The target is a DUF3151 domain-containing protein from Corynebacterium.

Target sequence: MKFDDMLAPPPVHLPEDPAEGKDLLDRETALSHPDSPAVWAARAADELTDGDVLIAYAYARTGYHRSLDRLRANGWKGWGPVPGNHAPNRGVLKAIAMLALASKAIGDTGEYDRCRQMLSDADPESVDKLL

Starting nanobody, numbered sequentially along the chain: QVQLQESGGGLVQPGGSLRLSCAASGFPIRKHHMNWVRQAPGEGREWVSSIYRRGINIYYADSVKGRFTIARDNVKNTLYLLMDSLKSDDTAVYYCARVLLYGNPENQEVLSWGQGTQVTVSS

Structure prediction before any mutation:
């Protein structure tokens, strides 16, 4: 039996990220929209690029938690597609990916593996793009 | 409000030099990764050069390496592109951009674009 023969939940199509259109790195954006996965993913990415991996990890954990909140509020059942070709989903996919990268950076390979698998289940193309 | 304003373009003969400026307002340029990108007539956008937040990581496209120099002045909040030995192939609109990297350097998102400045290299 092929994997694609199983019934899957319908794809999750999130509404726009709460911080859409805002400067994601601005302090006021984070204070006004702390529920935005995109805000925390951007802050984590910035720290991973040229900053402090422990701060990146803290931001990535926040973004991951807010991602779970948004997914569950919008029909996600703990599994199933979260397609990256739907632009509003990209903040959540980035937040999961940044937690994977931040976890790897601090040596938490178990968390990396879990986040990578979650990203792959949600949107396999995001694994290649973001990891 | 975040703004990027390029200047310093113009008409120049082959072999000539220009200095492009990008005045930033609404954010401190020292805290962001910045790119120069150009677009020739009828072509897509081509990455030219990057300077990362710390200013140590500086990169150039092969087509401009050795001829162009990216620099910034954190006091004036301005990014520069010093262009020497200009060729007709360098004719383009040049843009500065504030960018965000998501792990992979190829996975960049532009947070802000400038208006562009025209550089024309012609006899």
């Amino acid at each position: 039996m092929k994997f694609d023969d199983m019934l899957a939940p319908p794809p999750v199509h999130l509404p726009e990220d709460p911080a859409e259109g805002k400067d994601l790195l601005d302090r006021e954006t984070a204070l006004s929209h702390p529920d935005s996965p995109a805000v925390w993913a951007a802050r984590a990415a910035d720290e991973l690029t040229d900053g402090d991996v422990l701060i990146a990890y803290a931001y990535a954990r926040t973004g991951y938690h807010r991602s779970l909140d948004r997914l569950r509020a919008n029909g996600w059942k703990g599994w199933g597609p979260v397609p990256g070709n739907h632009a509003p989903n990209r903040g959540v996919l980035k937040a999961i990916a940044m937690l994977a990268l931040a976890s790897k950076a601090i040596g938490d390979t178990g968390e990396y593996d879990r986040c990578r698998q979650m990203l792959s289940d949600a949107d396999p193309e995001s694994v290649d793009k973001l990891l | 409000q975040v703004q990027l304003q390029e200047s310093g373009g113009g008409l120049v003969q082959p072999g000539g030099s220009l200095r492009l400026s990008c005045a930033a307002s609404g954010f401190p340029i020292r805290k962001h990764h910045m790119n120069w990108v150009r677009q020739a007539p009828g072509e897509g956008r081509e990455w030219v050069s990057s300077i990362y937040r710390r200013g140590i990581n500086i990169y150039y496209a092969d087509s401009v390496k050795g001829r162009f120099t990216i620099a910034r002045d954190n006091v004036k909040n301005t990014l520069y592109l010093l262009m020497d030995s200009l060729k007709s192939d360098d004719t383009a609109v040049y843009y500065c951009a504030r960018v965000l990297l998501y792990g992979n350097p190829e996975n960049q998102e532009v947070l802000s674009w400038g208006q562009g400045t025209q550089v024309t290299v012609s006899s």

Every structure and binding outcome discussed here is predicted by computation rather than measured.

How does R54P+Y102F compare with the starting nanobody, our first reference: better, worse or equivalent?

Prediction: A worse binder. In the reference, R54 in CDR2 holds the target's D50 through a salt bridge and a backbone hydrogen bond, while Y102 in CDR3 nestles among the target's helical residues A41, A42, A45, K94 and M98. The mutant cannot be placed reliably on the target. Proline may distort the CDR2 backbone, but the effects of the two mutations cannot be separated.

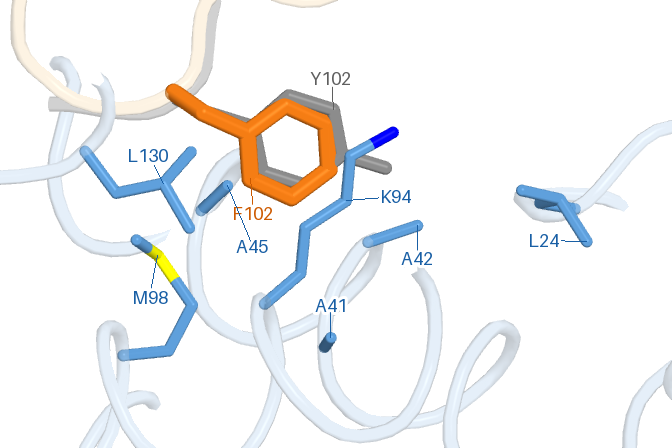
Y102F is shown among target residues including A41, A42, A45, K94 and M98, with the old side chain gray, the new one orange and the target's residues blue. In every panel, a dashed line is a polar contact in that particular model; the text follows the consensus of the predictions, so the two can differ.

Does R98N improve binding to the target?

Prediction: No, it makes binding worse. R98 in CDR3 forms a salt bridge with D23, in a loop of the target. Asparagine is shorter and uncharged, so it probably cannot replace that pairing, although there is no dependable model of this mutant to inspect.

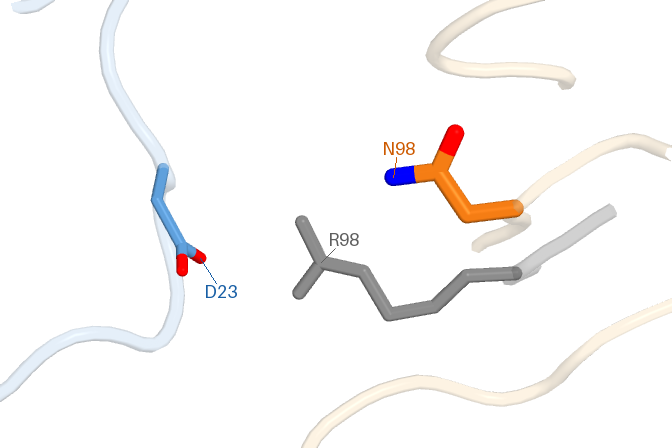
R98N is shown beside the target's D23.

Is the R98K mutant worth pursuing for binding?

Prediction: No, it binds worse. Lysine keeps the positive charge, yet the binder's position again becomes uncertain. This suggests that the target's D23 needs more than charge, perhaps arginine's longer reach or its flat, hydrogen-bonding guanidinium group.

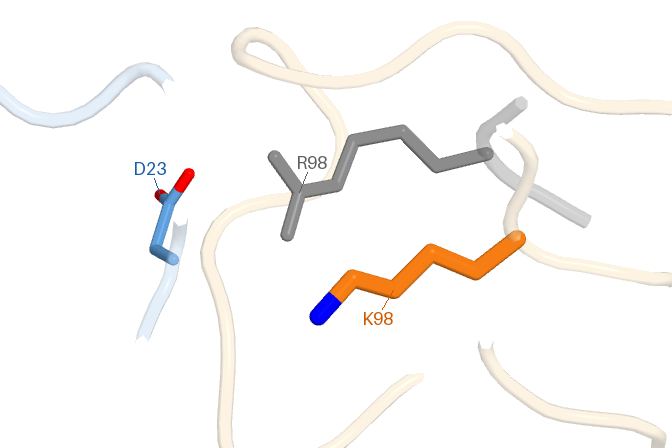
R98K is shown with the target's D23.

Suppose we can only afford mutants that improve binding. Does L100Y qualify?

Prediction: It doesn't; binding goes down. L100 in CDR3 rests against the target's helical residues A42 and D46. A tyrosine ring may be too bulky for that space, but with no trustworthy structure of the mutant complex, this remains an inference. The starting nanobody is still the reference.

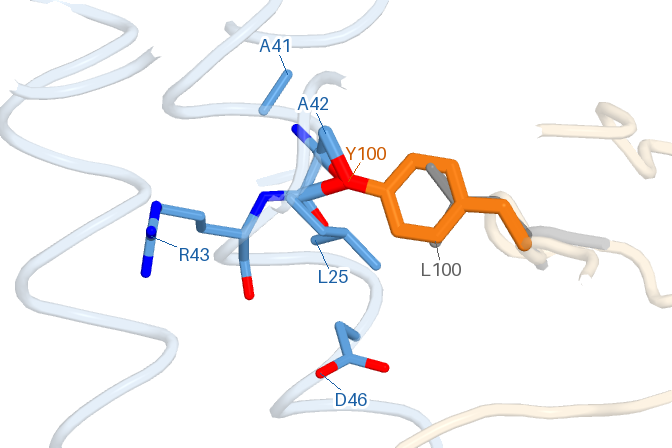
L100Y is shown with the target's L25, A41, A42, R43 and D46.

Is L101I a better binder, a worse binder or equivalent?

Prediction: A better binder. This CDR3 position lies against the target's T49 both before and after, so the contacts do not explain the gain. Isoleucine branches closer to the backbone than leucine, which might subtly change the fit. The L101I mutant becomes the reference.

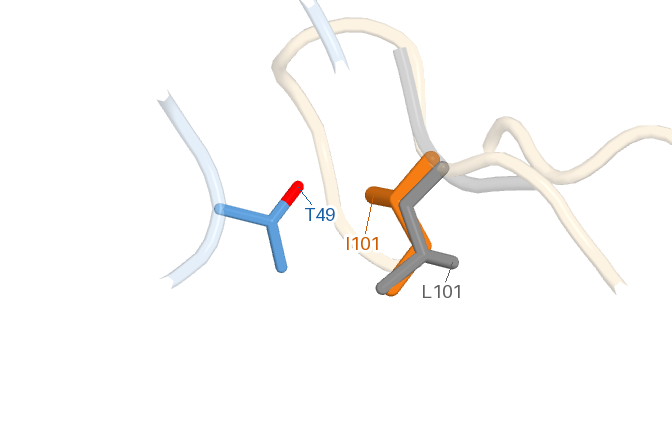
L101I is shown next to the target's T49.

Does E109D strengthen binding?

Prediction: No, it weakens it. E109 in CDR3 forms a salt bridge with the target's K94, and aspartate keeps it. Elsewhere, however, the binder's R53 loses a salt bridge to the target's E47, and the binder's I101 no longer rests on the target's T49. Reaching the same lysine with a shorter side chain may pull the nanobody out of position. We keep E109.

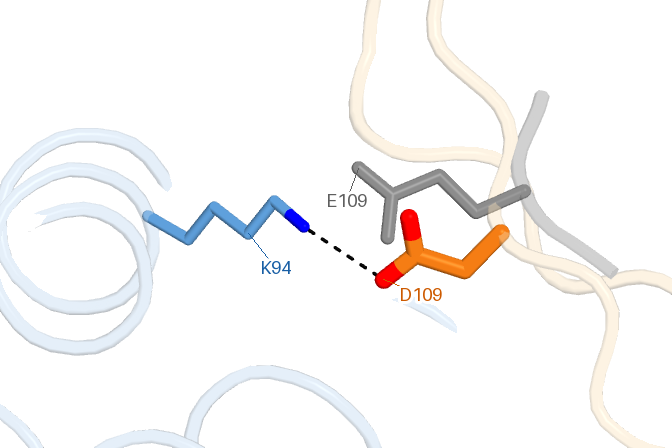
E109D is shown with the target's K94.

Is N57K worth taking further?

Prediction: Yes, it binds better. N57 in CDR2 has no lasting contact with the target, whereas lysine just grazes the target's T49 and D50. Such faint contact explains little, though a long, positive side chain plausibly suits this acidic part of the surface. N57K joins L101I in the reference.

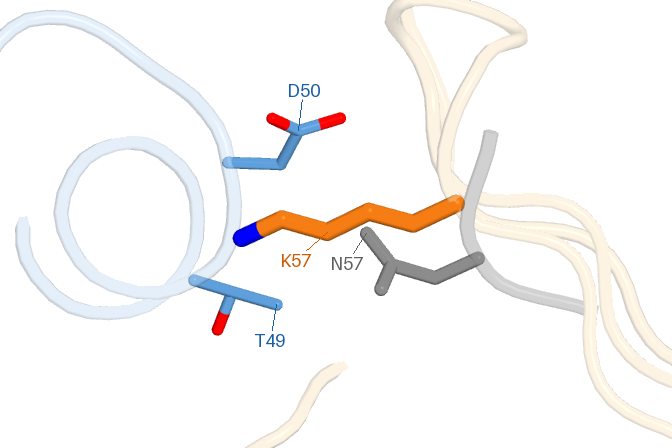
N57K is shown near the target's T49 and D50.

If our budget covers only gains in binding, does H33D make the cut?

Prediction: It doesn't; binding falls sharply. In the current reference, H33 in CDR1 hydrogen-bonds to both the backbone and the side chain of the target's D46, and leans against its T49 and D50. Aspartate retains only a glancing contact with that threonine. The binder's Y52 and R54 also lose their packing against the target's D50 and G51, respectively. A likely reading is that the new negative charge is repelled by the target's aspartates, unsettling CDR2 as well.

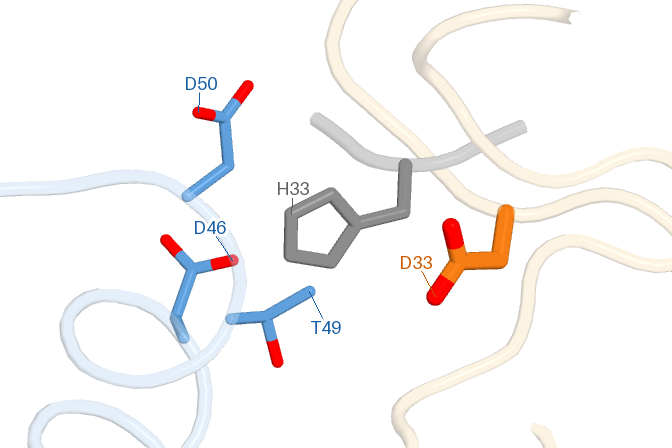
H33D is shown with the target's D46, T49 and D50.

Where does R98G fall: better, worse or equivalent?

Prediction: A far worse binder. Glycine removes the side chain that pairs with the target's D23, and no convincing bound arrangement emerges. It may also loosen the base of CDR3. Together with the asparagine and lysine mutants, this points to a specific preference for arginine.

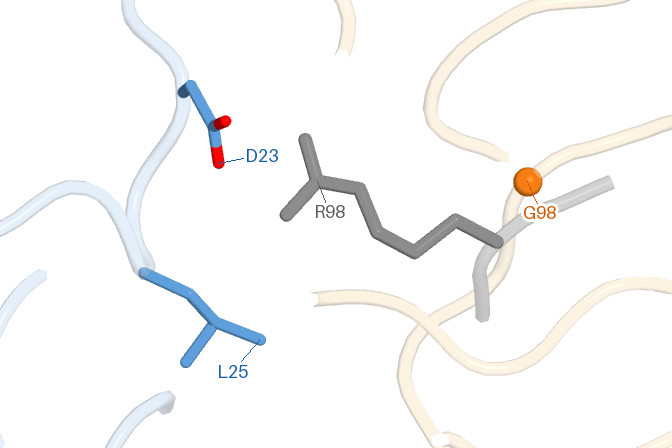
R98G is shown with the target's D23 and L25.

Does H33W+I101V improve binding?

Prediction: No, it makes binding much worse. Tryptophan still meets the target's T49 but loses histidine's hydrogen bonds to the target's D46. The binder's I101 both lies against T49 and hydrogen-bonds to it through the backbone, whereas valine here only brushes the target's A45 and T49. The binder's R54 also loses its close fit against the target's D50 and G51. The large indole ring may wedge the surfaces apart, but this pair alone cannot tell us which mutation is responsible. The reference is unchanged.

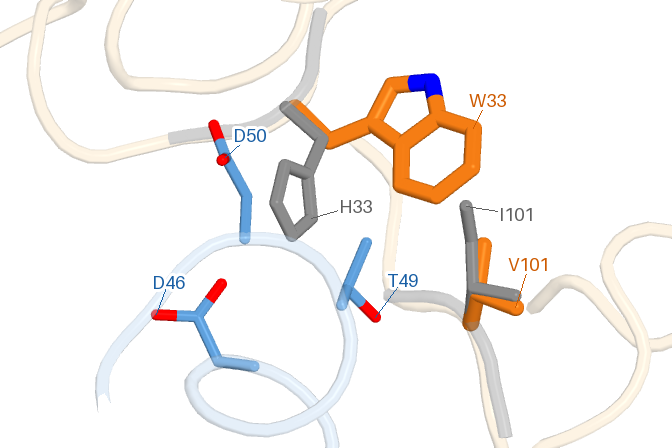
H33W+I101V is shown with the target's D46, T49 and D50.

Is the I101T mutant worth pursuing?

Prediction: No, it binds worse. Threonine keeps the backbone hydrogen bond to the target's T49 but gives up isoleucine's packing against it. The binder's H33 also loses its contact with T49 and a hydrogen bond to the target's D46. Although the binder's R53 gains a backbone hydrogen bond to the target's D50, the looser fit around T49 seems to matter more.

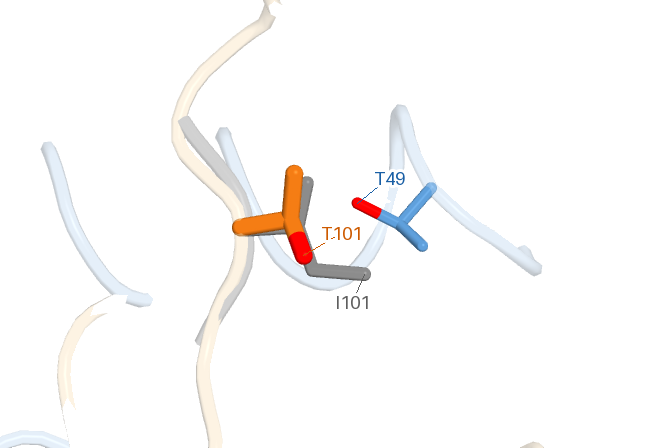
I101T is shown beside the target's T49.

We can only pay for improved binding. Does R54S qualify?

Prediction: It qualifies; binding goes up. In the reference, the binder's R54 lies along the target's loop residues D50 and G51 and hydrogen-bonds to the G51 backbone. Serine gives up those contacts, keeps the bond from its own backbone to D50, and adds a side-chain hydrogen bond to that aspartate. The binder's K57 now bonds to the backbone of the target's T49, and its Y102 gains contact with the target's A41. A small polar residue may let the nanobody settle more snugly. R54S enters the reference.

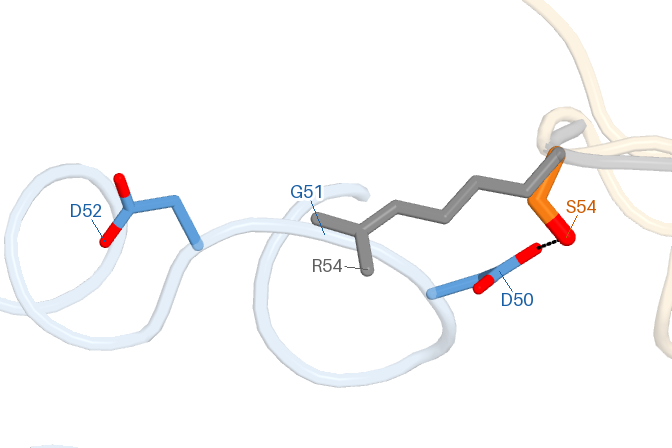
R54S is shown with the target's D50, G51 and D52.

How would you rate L100I+I101V: better, worse or equivalent?

Prediction: A better binder. At binder position 100, isoleucine keeps leucine's contacts with the target's L25 and A42 and drops the one with D46. At 101, valine preserves both the packing and the backbone hydrogen bond with the target's T49. The contacts offer no clear cause for the gain, and neither mutation can take the credit alone. Both are carried into the reference.

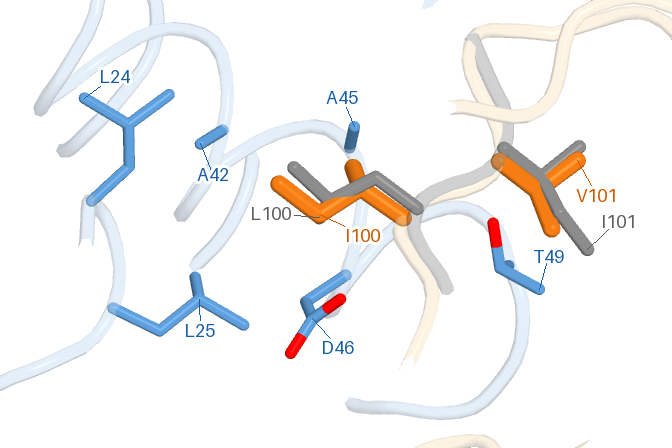
L100I+I101V is shown with the target's L24, L25, A42, A45, D46 and T49.

Does H33W on its own improve binding?

Prediction: No, it makes binding far worse. Tryptophan touches the target's T49 but loses histidine's contact with the target's D46, including the hydrogen bond to its backbone. The binder's Y52 and K57 also lose their packing against the target's T49 and D50, respectively. With V101 already in the reference, this loss belongs to tryptophan, which suggests that it also drives the result for H33W+I101V. We keep histidine.

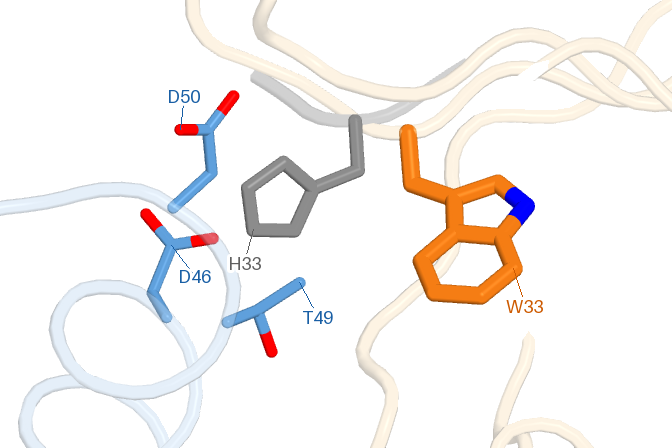
H33W is shown with the target's D46, T49 and D50.

Is G55L worth following up for binding?

Prediction: No, it binds much worse. G55 in CDR2 only skims the target's D50, and leucine finds no stable contact at all. Meanwhile, the binder's H33 loses its hydrogen bond to the backbone of the target's D46, and its K57 comes away from the target's D50. Glycine allows backbone angles that other residues disfavor, so its role may be to shape the loop for its neighbors.

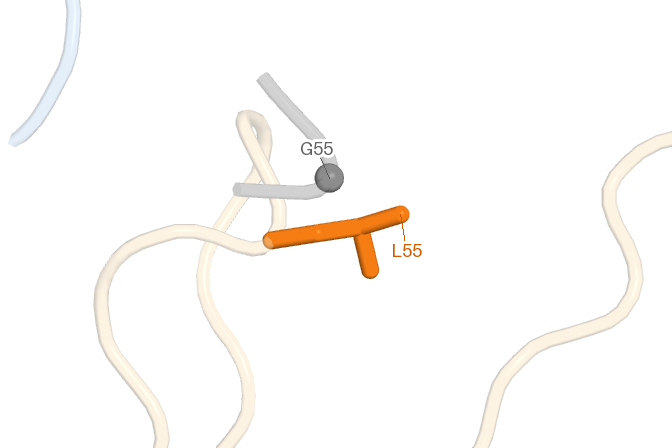
G55L is shown with no target residue close enough to be drawn.

With funds only for better binders, does R53L+Y102F qualify?

Prediction: It doesn't; binding drops steeply. R53 in CDR2 forms salt bridges with the target's D46 and E47. Leucine loses these and a hydrogen bond to the backbone of the target's D50, though it still touches D50 and bonds to it through its own backbone. Phenylalanine at binder position 102 keeps the same neighbors as tyrosine. The lost charge pairing is therefore the likelier cause, but neither mutation is tested alone, and neither is kept.

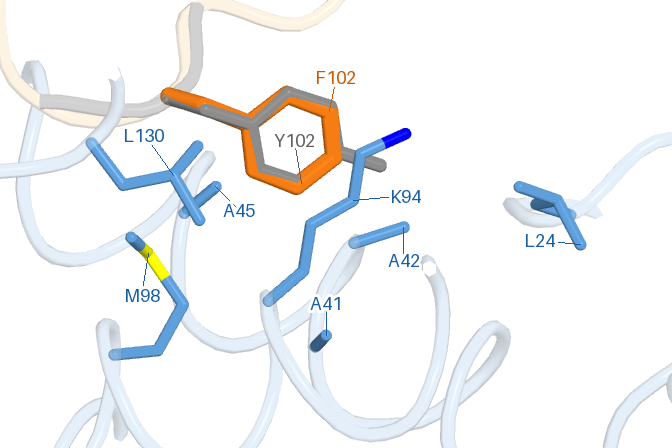
Y102F is shown among the target's L24, A41, A42, A45, K94, M98 and L130.

What about V101Q: better, worse or equivalent?

Prediction: About equivalent. Like valine, glutamine lies against the target's T49 and keeps the backbone hydrogen bond to it. A polar residue thus appears acceptable here, perhaps because glutamine's methylene groups supply the packing that the threonine mutant lacks. The reference keeps valine.

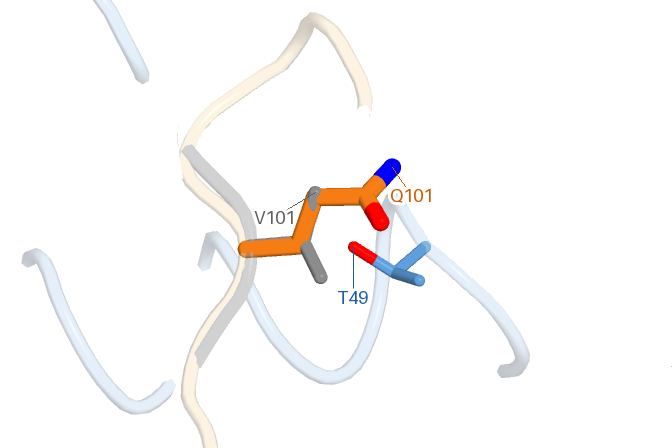
V101Q is shown next to the target's T49.

The best design overall carries R54S+N57K+L100I+L101V relative to the start. It is predicted to bind far better than the starting nanobody, and its interface is modelled with confidence.

Final sequence: QVQLQESGGGLVQPGGSLRLSCAASGFPIRKHHMNWVRQAPGEGREWVSSIYRSGIKIYYADSVKGRFTIARDNVKNTLYLLMDSLKSDDTAVYYCARVIVYGNPENQEVLSWGQGTQVTVSS

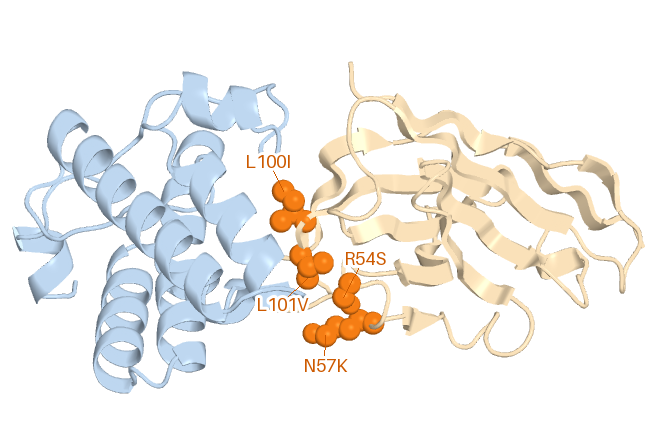
The whole final complex is shown with the target pale blue, the binder pale orange and the side chains that differ from the start as orange spheres.

So what does this target want from a binder? Around its acidic patch of D46, E47 and D50, the predictions favor histidine at binder position 33, arginine at 53, a small hydrogen-bonding serine at 54 and lysine at 57, with glycine at 55 probably shaping the loop. In CDR3, they favor arginine at 98 for the target's D23 and glutamate at 109 for the target's K94.

The favored packing comes from isoleucine at binder position 100, against the target's L25 and A42, and from a residue at 101 that stays close to the target's T49, with valine and glutamine serving about equally. The binder's aromatic Y102 sits among the target's A41, A42, A45, K94 and M98, although the value of its hydroxyl is unresolved. The binder's H32 and L111 also cover the target's L25, but no mutant tests them.

The predictions argue against an acidic or very bulky residue at binder position 33, leucine at 55, tyrosine at 100 and threonine at 101. They also discourage shortening the side chains at 98 and 109, even when the charge stays the same.